# Tuning a minibinder against AlkB

An arginine on a loop of AlkB, the DNA oxidative demethylase of Pseudomonadota, stood out at this site: the starting 72-residue minibinder packed against it, paired with its charge and hydrogen-bonded to its backbone. All structures and outcomes here were computed predictions, untested by experiment.

Target sequence: MSTLSLFDPVPGNVLTLDTGLIALPGLALPYAASLAQAVQELVHSVPWRHMQVPSGHRMSAAQSSCGDLGWISDEHGYRYSPTDPQSGLAWPAMPAIFKELLTHIAQESGQGPFQPDTCLINYYDEQAHMSLHQDRNERDLQHPIVSVSLGREALFLWGGAKRSDPVRTLRLRDGDVLVWWGPSRLNFHGVRRLEGPAHPLWGTGRVNLTFRKAG

Starting binder, the initial running best: DEVKRLLDKYAELIDENPYGFKYNEKDIEELAEFVIEAIRNGLKDEDILDKARAFANYFYNEALIEELRKLD

In silico complex, binder last:
């Protein structure tokens, strides 16, 4: 099993990693301080929570959300809701800086324009992981997934259309962007663990922003 | 026979818990060792092997992943 260093090259290049998967190494770095501020503000309204899967286990990563819809996991399954069940309120609007970043990603990737109505925000501490899964709760799977990494490095798992397909390990660093669609839209993926040195802003933690059109 | 039964059990647990669940690491290692031994003793049933691959990937069991790759 080999781990490829996704981001040894100069930031800003577009790398094709699979049919329907590209990386834009370091593209979000110029936005890092503004993104951190936006996430901190969102967490005031939508505090970090560890959602339960239907079996009752709690996810080791914590979640927050913004946009018209937010992804929910609990004993009743997985779905999108216009309201946060914890507060009973609508999710906060997607910050302007997120939309600015998405415009930049669209320009550099040639994928877009993006029309997300949700951003799932995952926080990983040193103990967190996310097992191989698919993003399949969205109504129209023709829309791409955009994933933005902030903070400490992660070992990202990239599989195929079946959980049994071979898995690659990709090292995702602060500011790295992934976009997947089409043939890769339903590929299994996950986060094995965090690695590498503490981040100046996020310490030993990592934040992931996952933009989707859910509705 | 016993390997198949255990892999079927975990396949159901994995389907119910796609994002992960809290598990006994010793149980996972023991099943992985049983599967590795079965492979070395000539296990060829592709349905069982496919379940073994899903199991190994879900729990990220490196020893079993490597053993299964030798079959490809």
């Amino acid at each position: 099993m080999s781990t490829l260093s996704l981001f040894d090259p100069v930031p800003g290049n577009v790398l094709t990693l699979d049919t329907g998967l590209i990386a834009l190494p370091g593209l979000a770095l110029p936005y890092a301080a503004s993104l951190a501020q936006a996430v901190q503000e969102l967490v005031h309204s939508v505090p970090w929570r560890h959602m339960q899967v239907p079996s009752g286990h709690r996810m080791s990563a914590a979640q927050s959300s913004c946009g018209d819809l937010g992804w929910i996991s609990d004993e009743h399954g997985y779905r999108y809701s216009p309201t946060d069940p914890q507060s009973g309120l609508a999710w906060p609007a997607m910050p302007a800086i997120f939309k600015e970043l998405l415009t930049h990603i669209a320009q550099e990737s040639g994928q877009g324009p993006f029309q997300p109505d949700t951003c799932l925000i995952n926080y990983y501490d040193e103990q967190a992981h996310m097992s191989l899964h698919q993003d399949r709760n969205e109504r129209d799977l023709q829309h791409p997934i955009v994933s933005v990494s902030l903070g400490r490095e992660a070992l990202f798992l990239w599989g195929g259309a079946k959980r049994s397909d071979p898995v690659r390990t990709l090292r995702l660093r602060d500011g790295d962007v992934l976009v997947w669609w089409g043939p890769s839209r339903l590929n299994f993926h996950g986060v094995r663990r965090l690695e590498g040195p503490a981040h100046p802003l996020w310490g030993t933690g990592r934040v992931n922003l996952t933009f989707r059109k859910a509705g | 026979d016993e390997v198949k039964r255990l892999l079927d059990k975990y396949a159901e647990l994995i389907d119910e818990n796609p994002y992960g669940f809290k598990y006994n690491e010793k149980d996972i290692e023991e099943l992985a060792e049983f599967v590795i031994e079965a492979i070395r003793n000539g296990l060829k049933d592709e349905d069982i092997l496919d379940k073994a691959r899903a199991f190994a990937n879900y729990f990220y069991n490196e020893a079993l992943i490597e053993e299964l790759r030798k079959l490809d």

## Step 1

The binder mutations p.Ile14Arg, p.Pro18Lys and p.Tyr60Phe came together. Ile14 had touched AlkB's Arg163, and Pro18 AlkB's Tyr78, while Tyr60 lay against AlkB's Met1, Leu157 and Arg192 and hydrogen-bonded to Thr169. The variant ranked far lower, with no reliable pose. Charge repulsion near target Arg163 may have contributed.

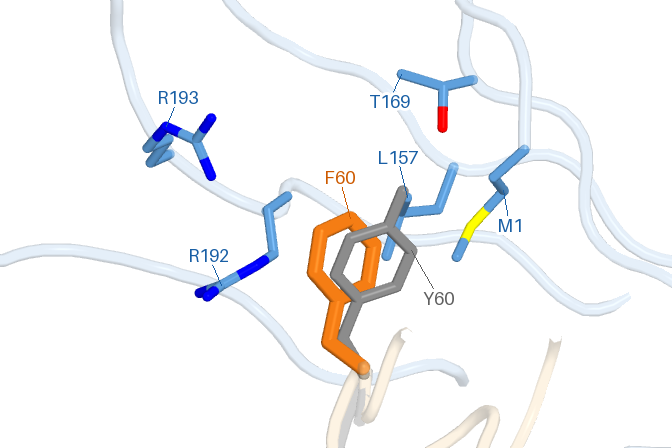
The p.Tyr60Phe mutation on the earlier pose, old side chain gray and new orange, with AlkB's Met1, Leu157, Thr169 and Arg192 blue. The close-ups each come from a single predicted structure, whose polar contacts are dashed; a bond that most other predictions lack is treated as absent in the text.

## Step 2

In helix 4, p.Ile65Thr replaced a residue without steady target contact. It came out far behind in the prediction and could not be placed confidently. The contacts did not explain this; perhaps isoleucine supported the binder's fold.

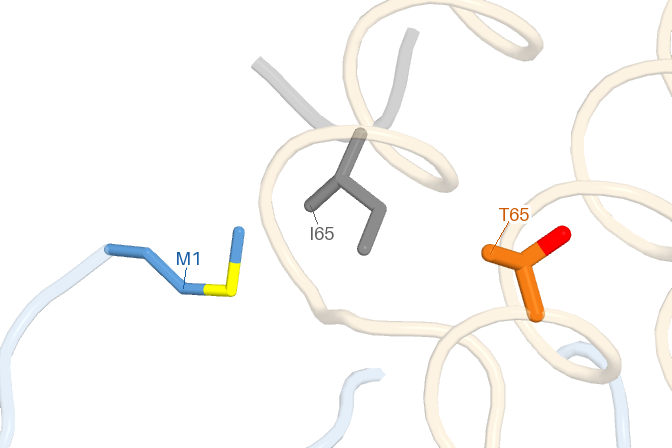
The p.Ile65Thr mutation on the earlier pose, with AlkB's Met1.

## Step 3

Helix 3 received p.Asn57Met, where asparagine had hydrogen-bonded to AlkB's backbone at Arg163 and Asp165 and touched Val167. The mutation was expected to reduce affinity. The pose became uncertain, probably because methionine cannot reproduce an amide's hydrogen bonds.

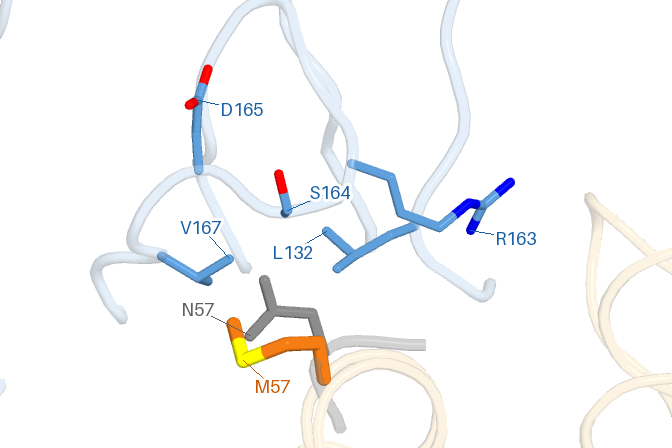
The p.Asn57Met mutation with AlkB's Arg163, Asp165 and Val167.

## Step 4

Alone, p.Tyr60Val removed the loop ring lying against AlkB's Met1, Leu157 and Arg192. The design ranked lower and lacked a dependable pose. Short, branched valine may have had too little reach.

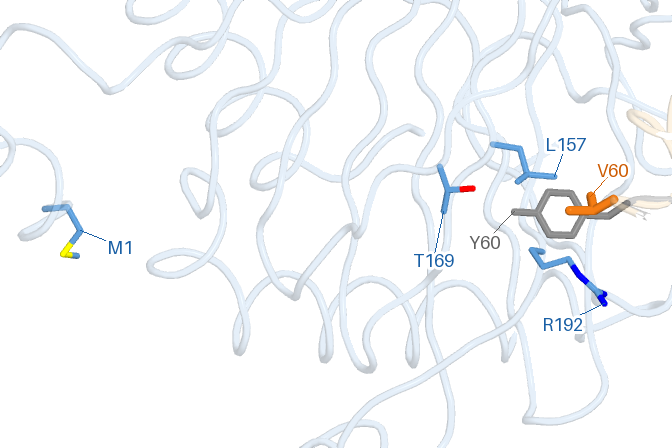
The p.Tyr60Val mutation with AlkB's Met1, Leu157 and Arg192.

## Step 5

With p.Asp50Tyr, helix 3 exchanged the side chain hydrogen-bonded to AlkB's Ser164. A large reduction in affinity was predicted. No trustworthy pose emerged, suggesting that a bulky ring was a poor substitute for the small carboxylate.

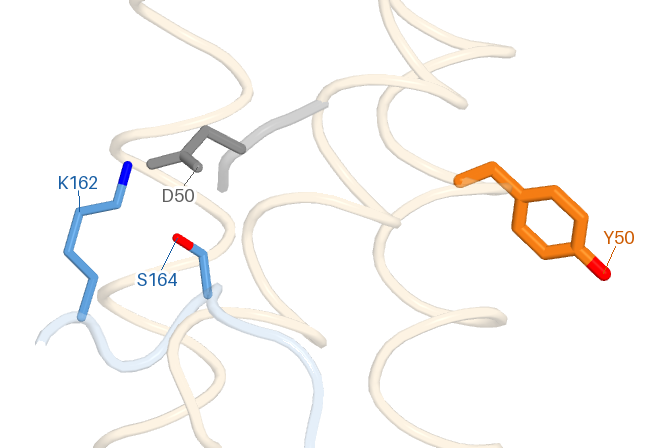
The p.Asp50Tyr mutation on the earlier pose, with AlkB's Lys162 and Ser164.

## Step 6

Next came p.Glu16Phe, p.Phe21Tyr and p.Tyr58Met. The original residues had, respectively, grazed AlkB's Pro54 and Tyr78, leaned on His57, and packed against Ser131 and Arg163. The combination came out behind in the prediction. Its placement was uncertain, and no mutation could be singled out.

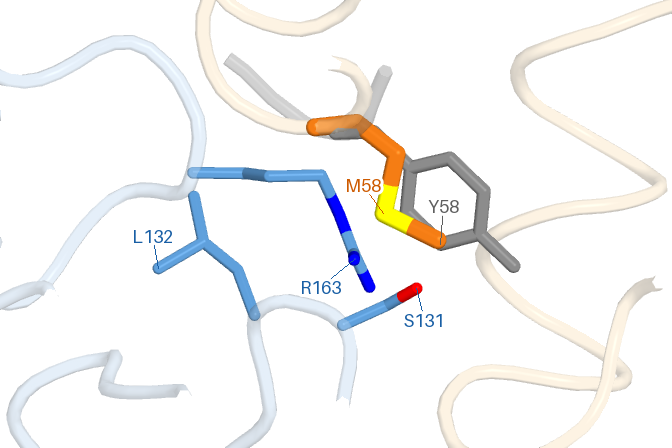
The p.Tyr58Met mutation with AlkB's Ser131 and Arg163.

## Step 7

This step paired p.Tyr19Gln with p.Tyr60Ile. Loop residue Tyr19 had nestled among AlkB's Met59, Trp71, Tyr78 and His133, and Tyr60 against AlkB's Leu157 and Arg192. The pair ranked lower, without a reliable pose. Polar glutamine plausibly suited the largely aromatic pocket poorly.

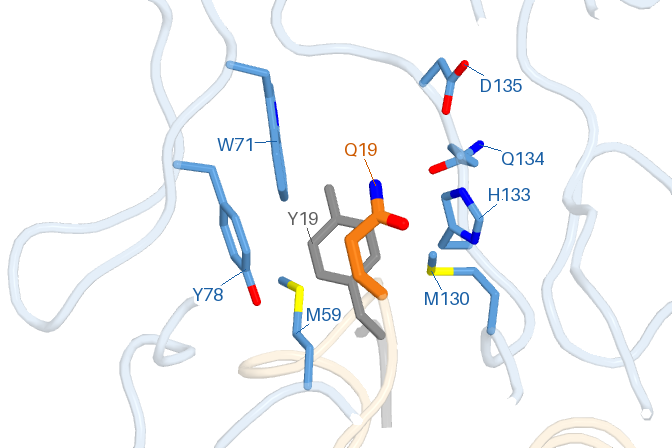
The p.Tyr19Gln mutation with AlkB's Met59, Trp71, Tyr78 and His133.

## Step 8

Together, p.Pro18Leu, p.Tyr19His and p.Tyr60His altered the residues touching AlkB's Tyr78, Trp71 pocket and Leu157 patch. They were expected to reduce affinity greatly, and the pose was unresolved. A looser loop or histidine's polarity could have been responsible.

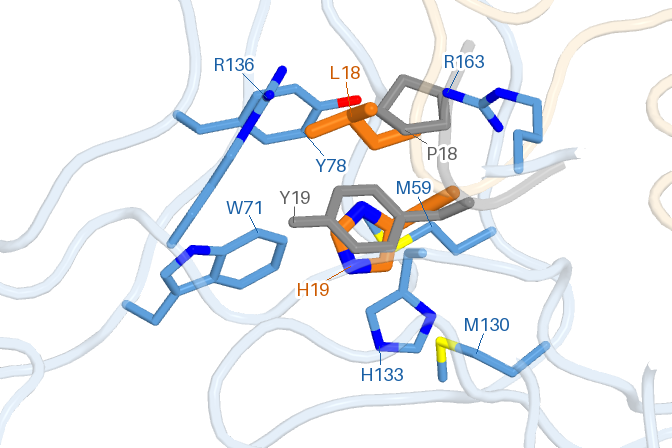
The p.Tyr19His and p.Pro18Leu mutations with AlkB's Trp71, Tyr78 and His133.

## Step 9

Amides replaced rings in p.Phe21Asn and p.Tyr60Gln, at loop positions touching AlkB's His57 and its Leu157 patch, respectively. The design came out far ahead in the prediction and became the running best.

Asn21 still touched target His57, and Gln60 target Leu157 and Arg192. Binder Glu62 gained a salt bridge to that arginine, while binder Asn17 and Arg69 lost hydrogen bonds to AlkB. Slimmer polar side chains may have suited these spots, though neither mutation was isolated.

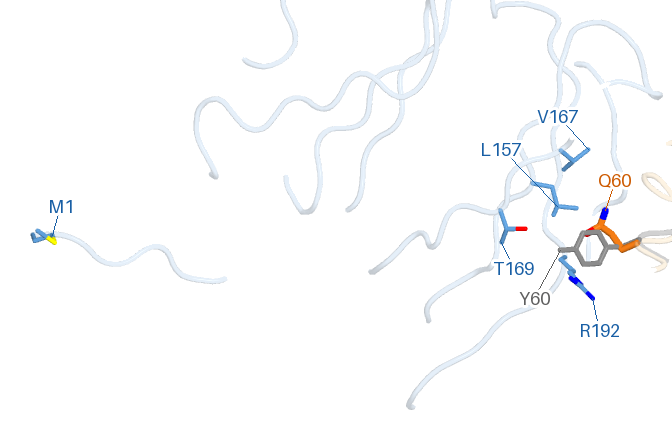
The p.Tyr60Gln mutation with AlkB's Leu157 and Arg192.

## Step 10

The mutations p.Asn21Phe, p.Asp50Glu and p.Gln60Pro changed the partners of AlkB's His57, Ser164 and Leu157 patch. The result ranked far lower. Phe21 only brushed target Ser55 and His57, Glu50 touched target Ser164 without hydrogen bonding, and Pro60 made no steady contact. Binder Glu62's salt bridge also vanished, and these losses probably added up.

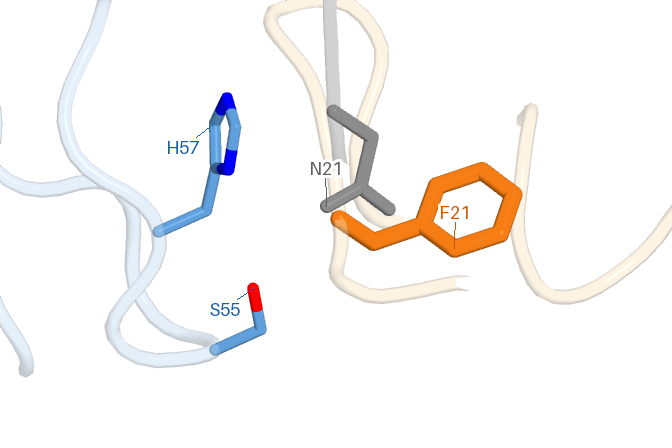
The p.Asn21Phe mutation with AlkB's Ser55 and His57, the old binder overlaid on the new pose.

## Step 11

A loop charge was reversed by p.Lys22Asp, where lysine had scarcely reached AlkB's His57. The mutation was expected to enhance affinity and joined the running best. Asp22 packed against that histidine and hydrogen-bonded to it, presumably because a short carboxylate readily accepts a bond from imidazole.

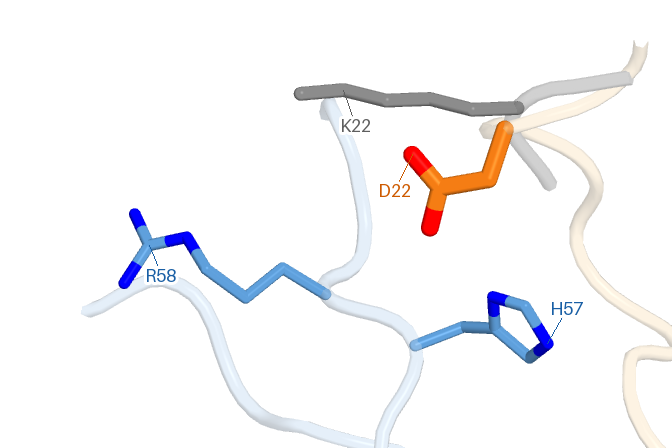
The p.Lys22Asp mutation with AlkB's His57 and Arg58.

## Step 12

Here p.Asn57Lys, p.Tyr58Asn and p.Arg69Leu were combined. Asn57 and Tyr58 had held AlkB's Arg163 loop, and Arg69 had touched AlkB's Met1. The variant fell far behind in the prediction, with no dependable placement. Lysine may have both broken the bonds to the target backbone and repelled its arginine.

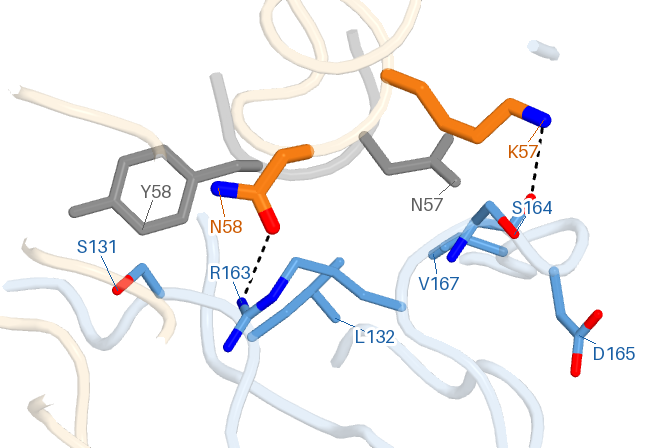
The p.Asn57Lys and p.Tyr58Asn mutations with AlkB's Ser131, Arg163 and Asp165.

## Step 13

The loop took p.Tyr19Val and p.Asn21Phe. Tyr19 had filled the pocket and bonded backbone to backbone with AlkB's Ser131, while Asn21 now bonded to AlkB's Arg58 backbone. The pair ranked far lower. Both bonds disappeared, and Val19 no longer reached target Val53 or Trp71. Valine was perhaps too short, although Phe21 had also accompanied step 10's loss.

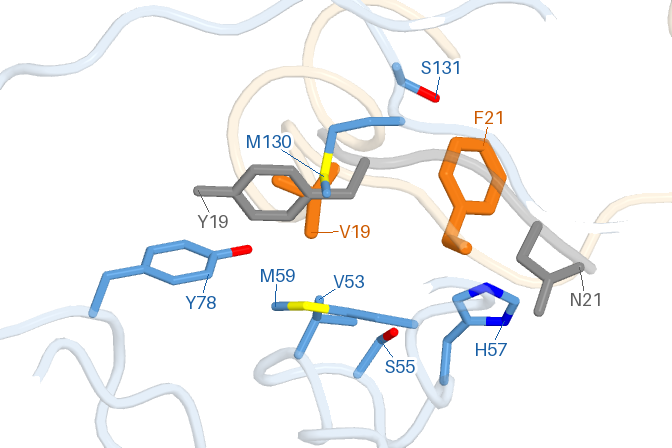
The p.Tyr19Val and p.Asn21Phe mutations with AlkB's His57, Met59 and Tyr78.

## Step 14

In helix 3, p.Ala54Val enlarged a residue resting on AlkB's Arg163 and Ser164. Predicted affinity was essentially unchanged, and the running best stood. Valine kept those contacts and binder Tyr19 gained target Met130, but target Arg163 lost its salt bridge with binder Asp15 and packing with binder Tyr58. The effects may have cancelled.

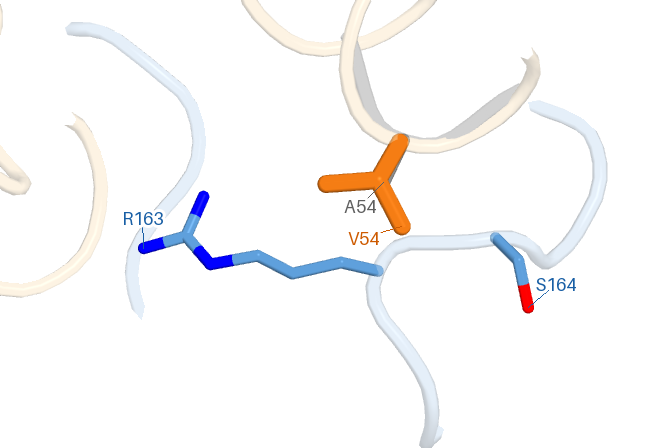
The p.Ala54Val mutation with AlkB's Arg163 and Ser164.

## Step 15

Both p.Tyr19Phe and p.Ala54Gly trimmed side chains, in AlkB's Trp71 pocket and against its Arg163 loop. The design ranked about level and was not kept. Phe19 stayed in the pocket, adding target Met130, while Gly54 hardly met AlkB. The tyrosine hydroxyl thus seemed dispensable.

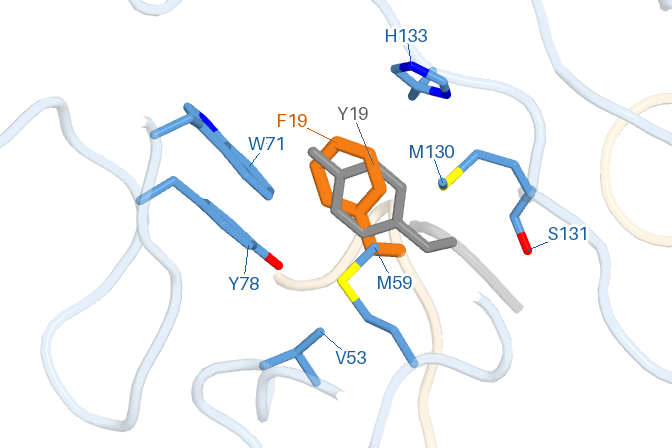
The p.Tyr19Phe mutation with AlkB's Trp71, Tyr78 and Met130.

## Step 16

This step combined p.Tyr19Leu in the pocket, p.Phe34Lys at a helix 2 position without steady target contact, and p.Ala54Val against AlkB's Arg163 and Ser164. It ranked higher and became the running best.

Leu19 packed against target Trp71, Tyr78, Met130 and His133, and binder Asn17 and Gly20 engaged target Ser55. Lys34 stayed off the interface, and binder Asp15 lost its salt bridge. Since Val54 alone had been neutral, the gain may have come from leucine reseating the loop, lysine acting within the binder, or the combination.

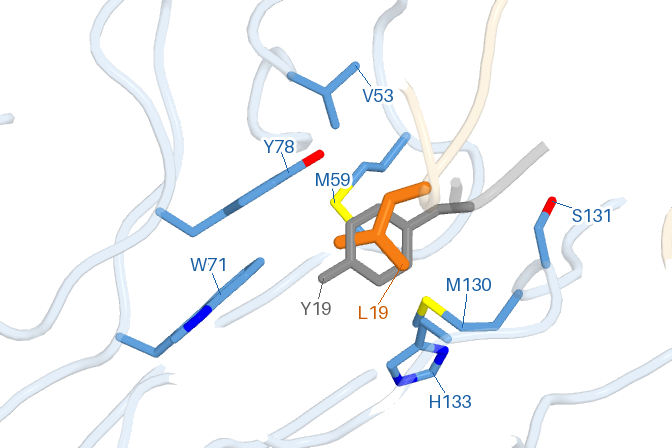
The p.Tyr19Leu mutation with AlkB's Trp71, Tyr78, Met130 and His133.

## Step 17

The pocket mutation p.Leu19Phe accompanied p.Arg53Glu, whose helix 3 arginine had rested on AlkB's Ser164. They were expected to reduce affinity sharply. Phe19 packed broadly and Glu53 still touched the serine, but the Asn17 and Gly20 contacts with target Ser55 went, as did Tyr58's with target Arg163. Phenylalanine had been tolerated earlier, so suspicion fell on the charge reversal, which was never tested alone.

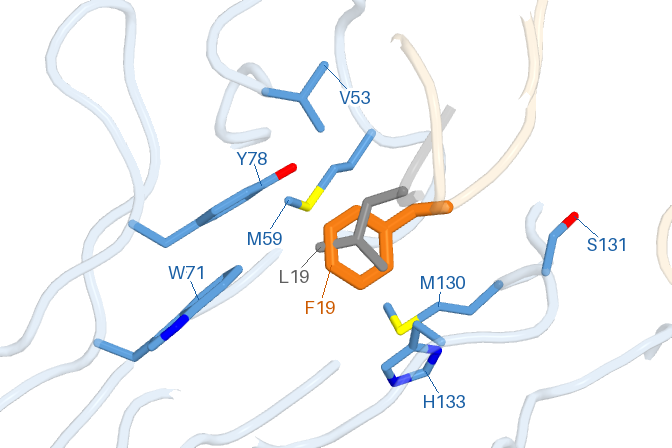
The p.Leu19Phe mutation with AlkB's Met59, Trp71 and Tyr78.

## The resulting design

The best design came from step 16 and ranked far higher than the start. It carried p.Tyr19Leu, p.Phe21Asn, p.Lys22Asp, p.Phe34Lys, p.Ala54Val and p.Tyr60Gln.

Final sequence: DEVKRLLDKYAELIDENPLGNDYNEKDIEELAEKVIEAIRNGLKDEDILDKARVFANYFQNEALIEELRKLD

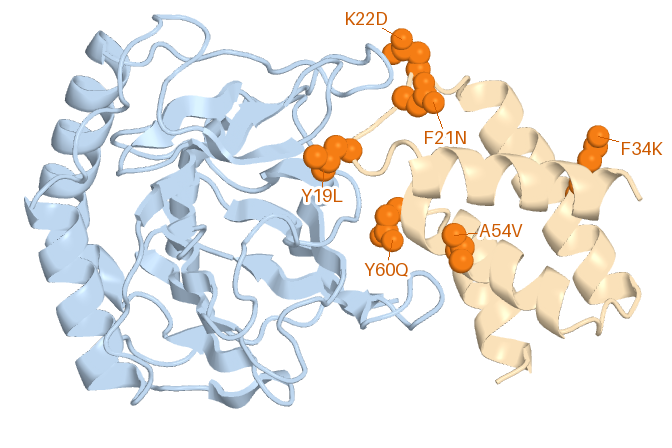
The final complex, with AlkB pale blue, the binder pale orange and mutated side chains as orange spheres.

The predictions favored a hydrophobic residue at binder position 19, leucine or a tyrosine-like ring, long enough to reach AlkB's Trp71. They preferred aspartate at 22 for AlkB's His57 and, as a pair, amides at 21 and 60. Along AlkB's Arg163 loop, they favored keeping the short hydrogen-bonding side chains of binder Asp50 and Asn57, with Ile14, Arg53 and Tyr58 providing packing and position 54 tolerating various small residues.

The clearest things to avoid, each tested alone, were tyrosine at binder position 50, methionine at 57, valine at 60 and threonine at 65, although that last position made no steady target contact. Less certainly, combined mutations argued against polar or short side chains at 19, a return to phenylalanine at 21, and an acid at 53.